Client: The surface I want covered is a strongly basic one, rich in arginine, on a thermonuclease family protein from a Solirubrobacterales bacterium. The binder is a 64-residue minibinder. Here are the two starting sequences.
Target: MLRLAGAILASVVAAAPGCSTPERESGGARERAARVARVADGDTVVVSVGGSQRTVRLIGVDSPESVRPGTPVECGAPRASESLEGLLREGTRLRLVADPSQDRLDRYGRLLRYVELERSGTDVGAVQVRRGWADVYVYGPSGAARRTDAYERARERAEARGAGVFGACDGDFHSAR
Starting binder: DPRAEIERDFRFFAELNEIDADSPRGKRLYRRLLDLLKAQGKDAPANDRIVAAAFASLSELINQ

Predicted structure:
Amino acid sequence: MLRLAGAILASVVAAAPGCSTPERESGGARERAARVARVADGDTVVVSVGGSQRTVRLIGVDSPESVRPGTPVECGAPRASESLEGLLREGTRLRLVADPSQDRLDRYGRLLRYVELERSGTDVGAVQVRRGWADVYVYGPSGAARRTDAYERARERAEARGAGVFGACDGDFHSAR
Amino acid sequence: DPRAEIERDFRFFAELNEIDADSPRGKRLYRRLLDLLKAQGKDAPANDRIVAAAFASLSELINQ
């Protein structure tokens, strides 16, 4: 029996005319629309979802820190934040994409999501890695995320070009300078 | 302005796909994006679903 064609998920689906993808996550879609409220740093963005603000931590990437209390601003952190701000201006429409292999929230209650520009599908975490403003990060208990292999290839290219932190900070994403 | 925002989105899209947006190939892809939108009517650049479908078509072309 033909499922009512719902095409699935953004990165997977569909069937345009598209049939819908059949799979949805319990309690929420694997993808959700949001709008940028503000960038917090090079791997963290505050978004409006359903009229509430939520903080999103990008899955699988890790940028130099600039806003963490009790730690110095790391080499490249302002530039990593500026890079993400250039991608994510206030009000920009986003698609938040969950990864079933990763937790839905971290221990601080931040959403763990890939963030895509809604219209082009551009993965902003991938752009940060390609620009050298984020390293690839694997959370040990959950293991590699679904996009980690693609991020590793982008990191290799960024390192070969001396991009971002590779050129400006000798490849150390957490240097206090 | 919808048209300026589409160009901005295209430049990030091209960057991620390792395409120089100002190269001849990048310019042909952008023109193809605009042609896909034009076929949907003059207000297509302001319609997010139409724009997303056009980018999806472009992505399929690049991956072929």
């Amino acid at each position: 029996m033909l499922r009512l064609a719902g095409a699935i998920l953004a990165s997977v689906v569909a069937a345009a005319p598209g049939c819908s993808t059949p799979e949805r996550e319990s309690g929420g879609a694997r993808e959700r629309a949001a709008r940028v409220a503000r960038v917090a740093d090079g791997d963290t963005v505050v978004v409006s979802v359903g009229g509430s603000q939520r903080t999103v931590r990008l899955i699988g990437v890790d940028s130099p820190e600039s806003v963490r209390p009790g730690t110095p601003v790391e080499c490249g952190a302002p530039r990593a934040s500026e890079s993400l701000e250039g991608l994510l201006r206030e009000g920009t429409r986003l698609r938040l994409v969950a990864d079933p292999s990763q937790d839905r929230l971290d221990r601080y209650g931040r959403l763990l999501r890939y963030v895509e520009l809604e219209r082009s599908g551009t993965d902003v975490g991938a752009v940060q890695v390609r620009r050298g403003w984020a390293d690839v990060y694997v959370y040990g208990p959950s293991g590699a995320a679904r996009r980690t292999d693609a991020y590793e290839r982008a990191r290799e290219r960024a390192e070969a070009r001396g991009a971002g932190v590779f050129g400006a900070c000798d490849g150390d994403f957490h240097s206090a300078r | 302005d919808p048209r300026a925002e589409i160009e901005r989105d295209f430049r990030f899209f091209a960057e991620l796909n390792e395409i120089d947006a100002d190269s001849p190939r990048g310019k042909r892809l952008y023109r193809r994006l605009l042609d896909l939108l034009k076929a949907q009517g003059k207000d297509a650049p302001a319609n997010d679903r139409i724009v997303a479908a056009a980018f999806a078509s472009l992505s399929e072309l690049i991956n072929q």
What does the binder meet there?

Consultant: Mostly positive charge. The target offers Arg89, Arg93, Arg119, Arg130, Arg131 and Arg157, with a greasy strip of Leu87, Leu117, Ala126 and Val127 and a loop from Glu118 to Asp123. The binder's helix 1 supplies Glu5, Arg8, Asp9, Phe12, Glu15 and Leu16, the loop after it supplies Glu18, and helix 3 supplies Asp48, Val51, Ala52 and Phe55. Everything here, structures and binding effects alike, is computed; no laboratory measurement stands behind it.

Client: Trial 1 combines glutamate 5 to glutamine, alanine 46 to aspartate and serine 59 to alanine. I'm tempted to drop it from the panel. Would that mean missing a better binder?

Consultant: No, drop it; predicted binding declines sharply, and the baseline stays as it is. On helix 1, Glu5 forms a salt bridge with the target's Arg119. Gln5 still lies against that arginine, but it has no charge to pair with it, which may contribute to the loss. Positions 46 and 59 have no steady target contact before or after. The three swaps can't be separated.

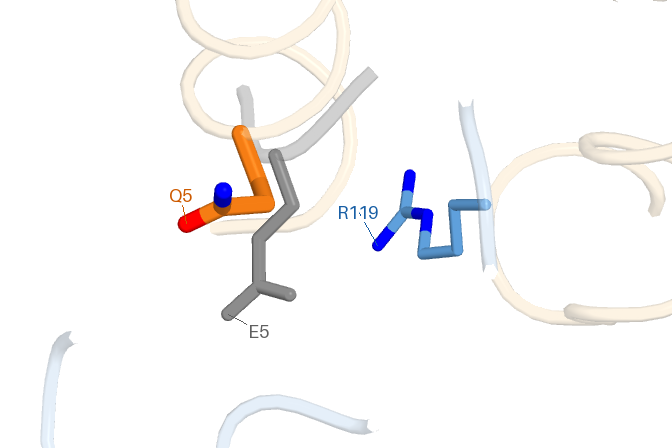
Glutamate 5 to glutamine beside the target's Arg119, with the old side chain gray, the new one orange and target residues blue. In every panel, a dashed line is a polar contact in that particular model; the text follows the consensus of the predictions, so the two can differ.

Client: True or false: in trial 2, isoleucine 6 to valine, glutamine 40 to asparagine and serine 59 to arginine together boost the binder's affinity for the target.

Consultant: True, predicted affinity goes up, and all three swaps join the baseline. Ser59, on helix 3, touches nothing steadily, whereas Arg59 hydrogen-bonds to the backbone of the target's Ser120. That new contact probably helps, though the trial doesn't isolate it. Val6 grazes Arg119 just as Ile6 does, and position 40 stays clear of the target. Glu5 loses its salt bridge with Arg119 along the way.

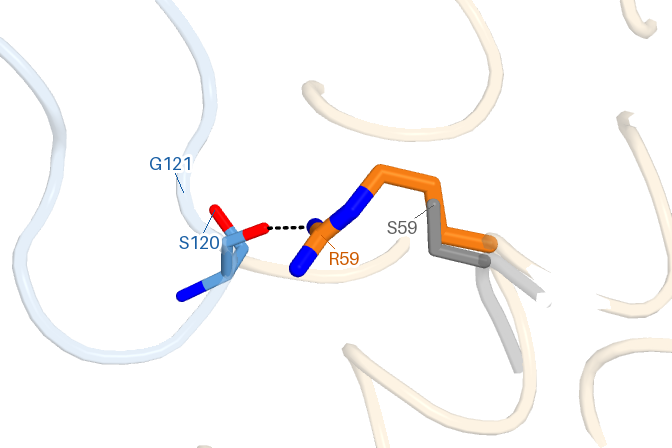
Serine 59 to arginine, with the target's Ser120 and Gly121.

Client: Trial 3 brings glutamate 15 to glutamine, glutamate 18 to aspartate and aspartate 48 to leucine. Can you tell me whether it improves or worsens binding to the target?

Consultant: It worsens it, by a wide margin in the predictions, so the baseline holds. Before the swaps, Glu15 has salt bridges with the target's Arg130 and Arg131, Glu18 with Arg130 and Arg157, and Asp48 with Arg93 and Arg119. Two of those three acids become neutral, a plausible cost against so basic a surface. The variant's modelled pose is too uncertain to read new contacts from.

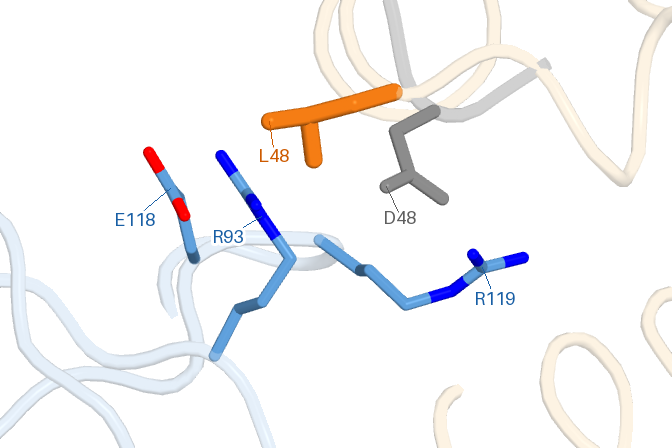
Aspartate 48 to leucine, near the target's Arg93, Glu118 and Arg119.

Client: Is binding impaired by trial 4, which is glutamate 15 to phenylalanine, leucine 16 to tyrosine and aspartate 48 to glutamate?

Consultant: Yes, badly impaired by prediction; the baseline is unchanged. Phe15 can't replace Glu15's salt bridges with Arg130 and Arg131, which is one likely problem. Leu16 starts out against the target's Thr122, Ala126 and Val127, where tyrosine is larger and more polar. Glu48 keeps the negative charge on a longer side chain. With no dependable pose for the variant, the blame can't be divided.

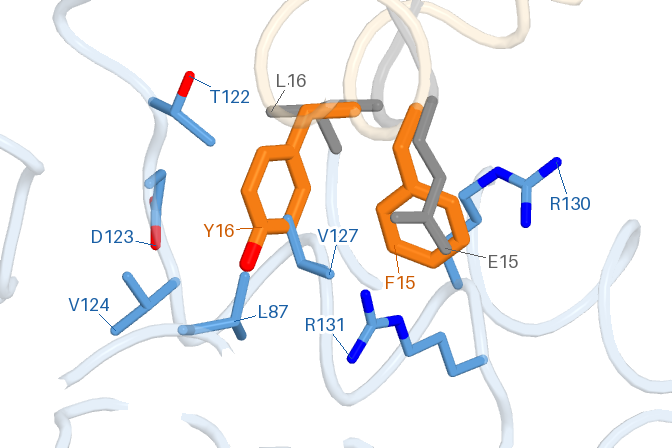
Glutamate 15 to phenylalanine and leucine 16 to tyrosine, laid onto the earlier pose, near the target's Thr122, Val127, Arg130 and Arg131.

Client: Trial 5 is a single swap on helix 1, arginine 8 to tryptophan. Is this binder a worse binder after it than the baseline is?

Consultant: Yes, it is predicted to bind much worse, and the baseline keeps Arg8. That arginine hydrogen-bonds to the backbone of the target's Gly86 and lies along Arg89, despite their like charges. Tryptophan is bulky and uncharged, and probably can't do the same job. Since nothing else changes, the loss belongs to this swap, even though the new pose is unclear.

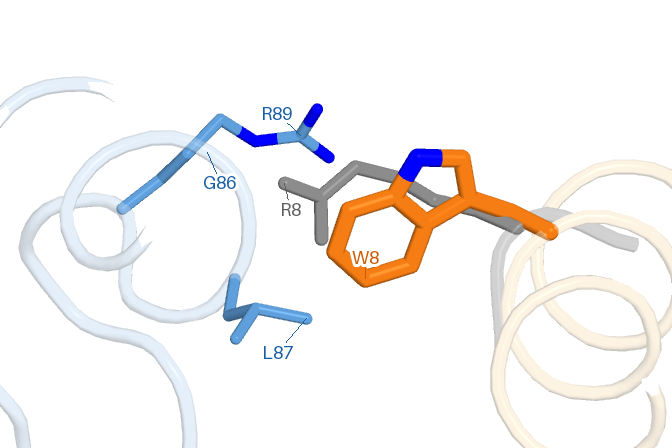
Arginine 8 to tryptophan, near the target's Gly86, Leu87 and Arg89.

Client: In trial 6, phenylalanine 12 becomes methionine, leucine 16 becomes glutamine and arginine 59 becomes glutamine. I'm tempted to drop that set. Would I miss a better binder?

Consultant: No, drop it; the prediction is a large decline, and the baseline stands. Met12 still rests on the target's Leu87 and Leu117. Gln16 keeps Thr122 and gains a hydrogen bond to the backbone of Asp123, but gives up Ala126 and Val127. Gln59 loses Arg59's hydrogen bond to the Ser120 backbone, and Glu15's salt bridge with Arg130 goes too. Those losses may outweigh the gain, but no single swap can be blamed.

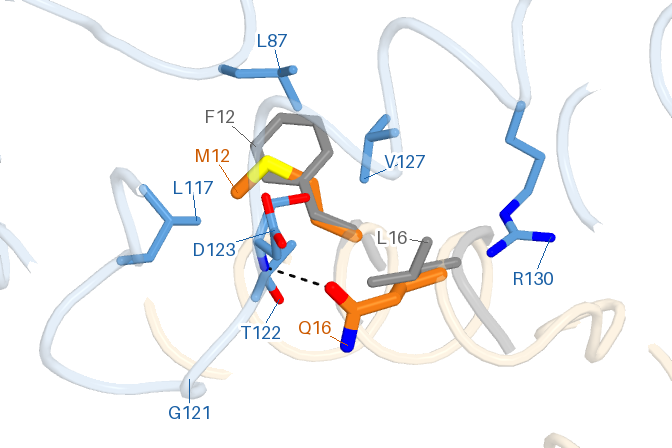
Phenylalanine 12 to methionine and leucine 16 to glutamine, near the target's Leu87, Leu117, Thr122, Asp123 and Val127.

Client: True or false: trial 7, with arginine 8 to lysine, aspartate 9 to asparagine and alanine 52 to valine, would boost affinity for the target.

Consultant: False; predicted affinity goes down steeply, and none of the three is carried forward. Asp9 has a salt bridge with the target's Arg119, which neutral asparagine can't make, so that may be part of the cost. Lys8 keeps a positive charge where Arg8 reaches Gly86 and Arg89. Ala52, on helix 3, sits against Arg119. No trustworthy pose shows what the replacements do.

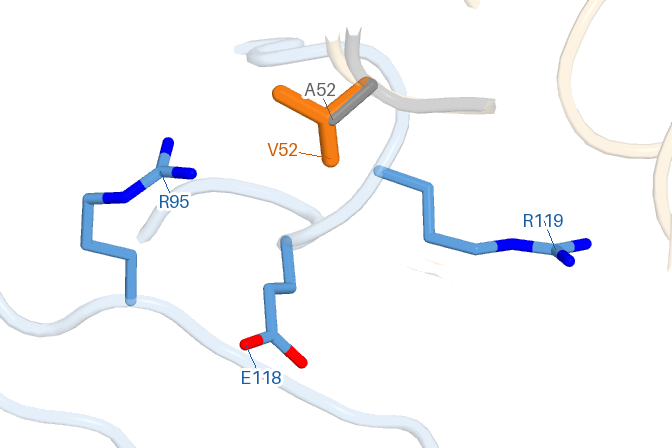
Alanine 52 to valine, laid onto the earlier pose, near the target's Arg95, Glu118 and Arg119.

Client: Can you tell me whether trial 8 improves or worsens binding? It is leucine 16 to valine, arginine 28 to glutamate and alanine 52 to methionine.

Consultant: It improves it, according to the predictions, and all three swaps enter the baseline. Val16 keeps the same neighbours as Leu16: Thr122, Ala126 and Val127. Met52 touches the target's Glu118 as well as Arg119, and its larger side chain may account for some of the gain. Position 28, on helix 2, has no steady target contact either way. Glu15 loses its salt bridge with Arg130 but keeps the one with Arg131.

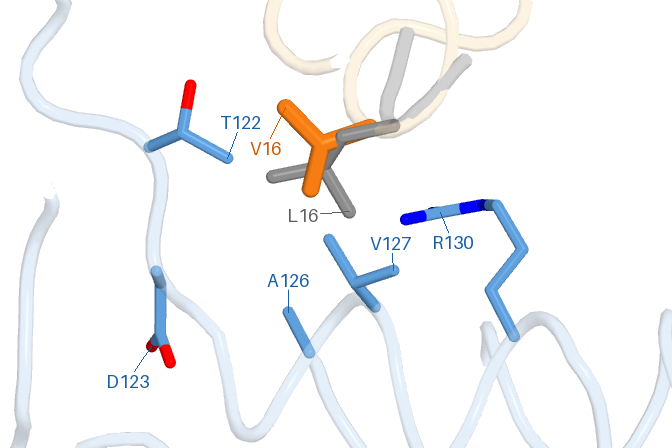
Leucine 16 to valine, near the target's Thr122, Ala126 and Val127.

Client: Is binding impaired by trial 9, phenylalanine 55 to serine on its own?

Consultant: Yes, severely, in the predictions, so Phe55 remains in the baseline. On helix 3, it covers the target's Arg119 and Ser120. Serine is small and polar and likely leaves much of that surface uncovered. The variant has no reliable pose, but as a lone swap it ties the loss to this position.

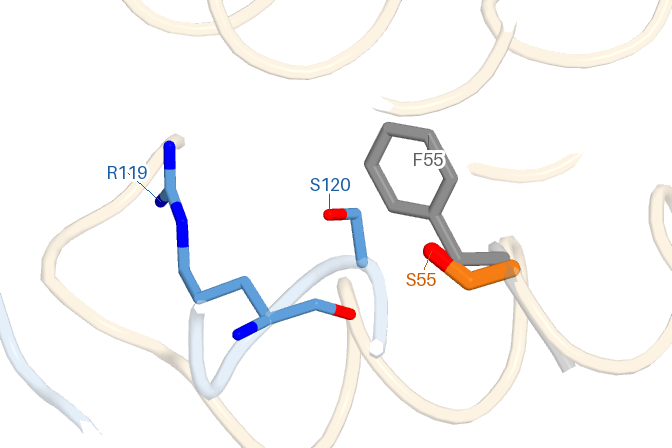
Phenylalanine 55 to serine, laid onto the earlier pose, near the target's Arg119 and Ser120.

Client: Trial 10 joins arginine 8 to alanine, phenylalanine 12 to isoleucine and valine 16 to aspartate. Is the result a worse binder than the baseline?

Consultant: Yes, it is predicted to bind worse, and the baseline is kept. Ala8 has no steady target contact, so Arg8's hydrogen bond to the Gly86 backbone disappears, a probable cost. Ile12 holds on to Leu87 and Leu117 and adds Thr122. Asp16 gains a salt bridge with the target's Arg130 while losing Ala126. The trial alone doesn't say which swap does the harm.

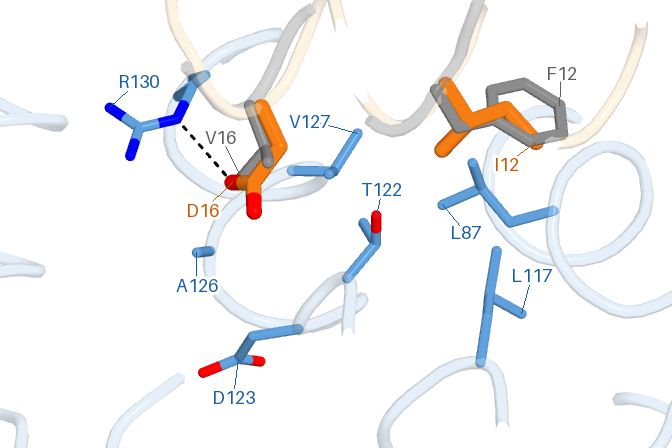
Phenylalanine 12 to isoleucine and valine 16 to aspartate, near the target's Leu87, Leu117, Thr122, Val127 and Arg130.

Client: Trial 11 is valine 16 to aspartate with nothing else changed. I'm tempted to drop it. Would that mean missing a better binder?

Consultant: Yes, keep it; it is predicted to bind better, and Asp16 joins the baseline. Val16 has only packing contacts with Thr122, Ala126 and Val127. Asp16 gives up the last two but forms a salt bridge with Arg130 and a hydrogen bond to the backbone of Asp123. The added charge pairing is the likely benefit. It also suggests that the loss in trial 10 comes from the changes at 8 and 12, together or singly.

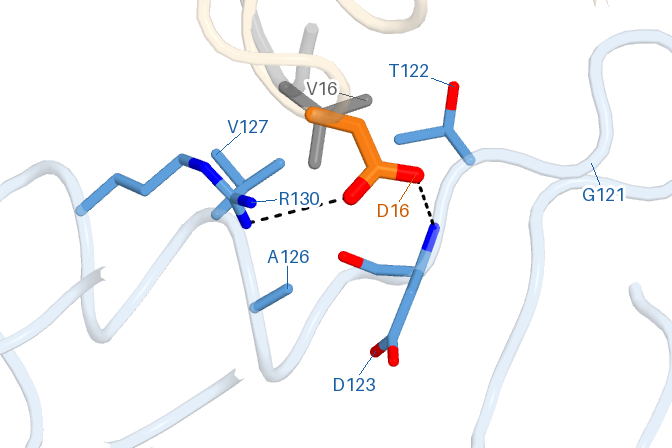
Valine 16 to aspartate, near the target's Thr122, Asp123, Ala126, Val127 and Arg130.

Client: True or false: valine 6 to alanine, glutamate 15 to arginine and glutamate 18 to glutamine, together in trial 12, would boost affinity.

Consultant: False; predicted affinity falls heavily, and the baseline doesn't move. Glu15 has a salt bridge with the target's Arg131, and Glu18 has them with Arg130 and Arg157. Arg15 reverses the charge and would probably repel its neighbours, while Gln18 is neutral. Val6 only grazes Arg119. The shares can't be split, and the new pose is unreliable.

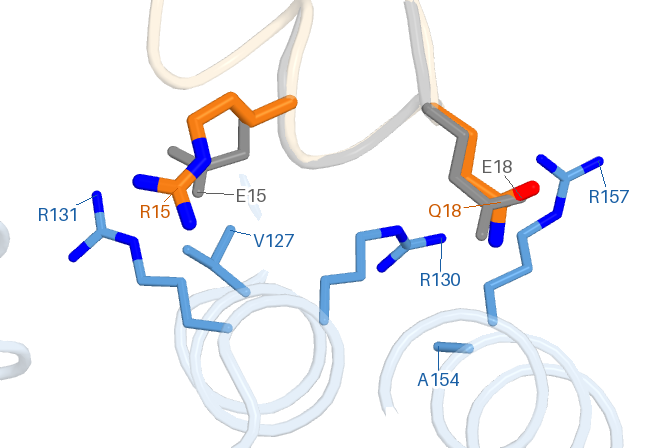
Glutamate 15 to arginine and glutamate 18 to glutamine, laid onto the earlier pose, near the target's Arg130, Arg131 and Arg157.

Client: Can you tell me whether trial 13, the single swap of valine 6 to tryptophan, improves or worsens binding?

Consultant: It worsens it, by prediction, and Val6 stays in the baseline. Both side chains do no more than brush the target's Arg119, so the contacts don't explain the result.

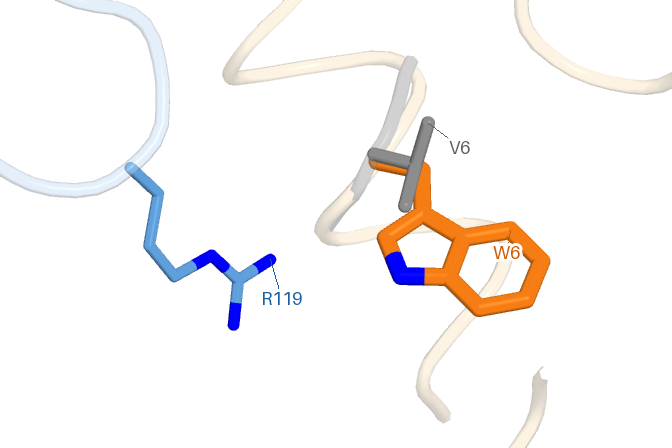
Valine 6 to tryptophan, beside the target's Arg119.

Client: Is binding impaired by trial 14, with glutamate 5 to tyrosine, proline 45 to glycine and arginine 59 to asparagine?

Consultant: Yes, strongly impaired in the predictions; the baseline survives intact. Glu5 now has a salt bridge with the target's Arg89, and uncharged Tyr5 merely grazes Arg119. Asn59 loses the hydrogen bond to the Ser120 backbone. Losing both polar contacts may explain much of the drop, but the trial doesn't rank them. Position 45 grazes Arg119 before and after.

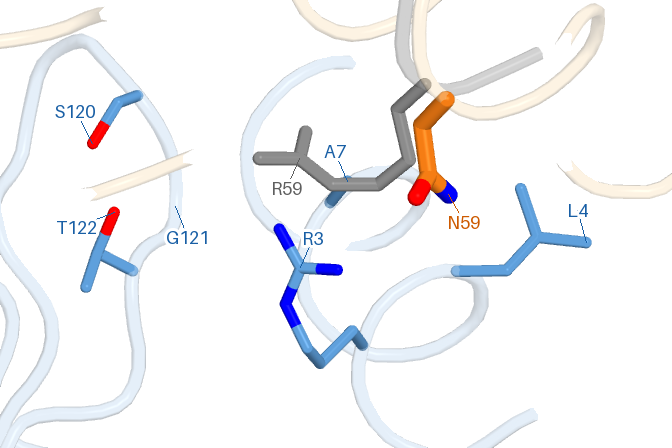
Arginine 59 to asparagine, near the target's Ser120, Gly121 and Thr122.

Client: Trial 15 is phenylalanine 13 to histidine, aspartate 16 to glutamine and phenylalanine 55 to threonine. Is this a worse binder than the baseline?

Consultant: Yes, it is predicted to bind far worse, so the baseline stands. Phe13 and Phe55 both rest on the target's Ser120, and Asp16 has its salt bridge with Arg130. Gln16 can't form that salt bridge, and Thr55 is much smaller than phenylalanine; either could plausibly hurt. The pose is too uncertain to say more.

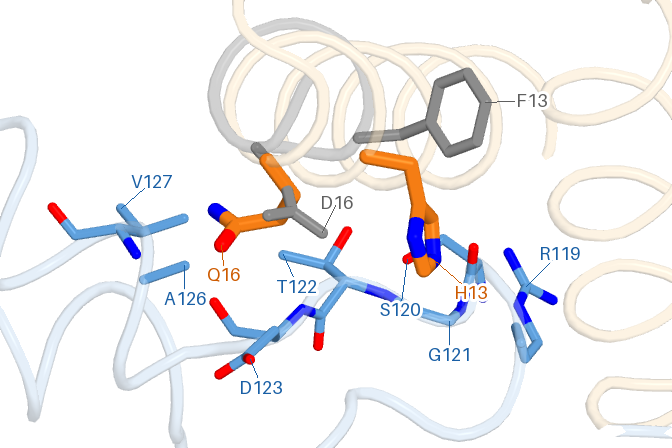
Phenylalanine 13 to histidine and aspartate 16 to glutamine, laid onto the earlier pose, near the target's Ser120, Thr122, Asp123 and Val127.

Client: So which design is the overall best?

Consultant: The baseline as it stands after trial 11, predicted to bind far better than the starting design. It carries valine 6, aspartate 16, glutamate 28, asparagine 40, methionine 52 and arginine 59.
Best design: DPRAEVERDFRFFAEDNEIDADSPRGKELYRRLLDLLKANGKDAPANDRIVMAAFASLRELINQ

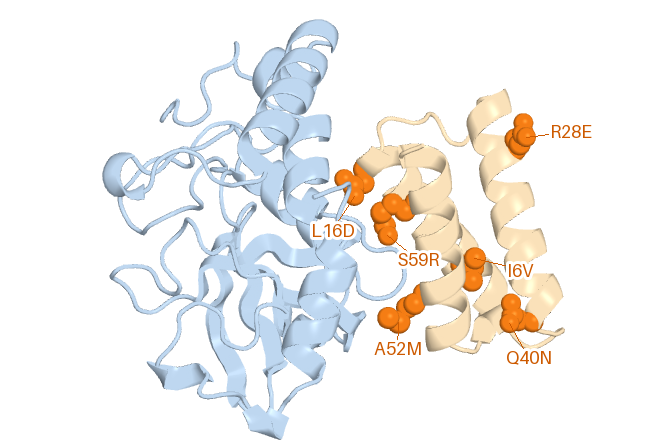
The whole final complex, target pale blue and binder pale orange, with the side chains that differ from the start as orange spheres.

Client: What does this target want from a binder, then?

Consultant: The predictions favor acids facing its arginines. Asp16 has the clearest support, since it gains on its own, while glutamine there appears only in losing sets. Keep Glu5, Asp9, Glu15, Glu18 and Asp48 too: every set that changes one of them loses, though always in company. Even the acid-for-acid swaps at 18 and 48 sit in losing sets, so charge alone may not be enough.

Position 8 wants arginine. Tryptophan fails there alone, and lysine and alanine fail in combination. Position 55 wants a large aromatic: serine fails alone, threonine in a set. Phenylalanine at 12 and 13 is the safer choice, on weaker evidence. Methionine at 52 and arginine at 59 arrive in winning sets, and both sets that remove Arg59 lose. At position 6, avoid tryptophan.

Above all, avoid neutral or positive side chains where an acid meets an arginine, and small ones where Phe55 sits.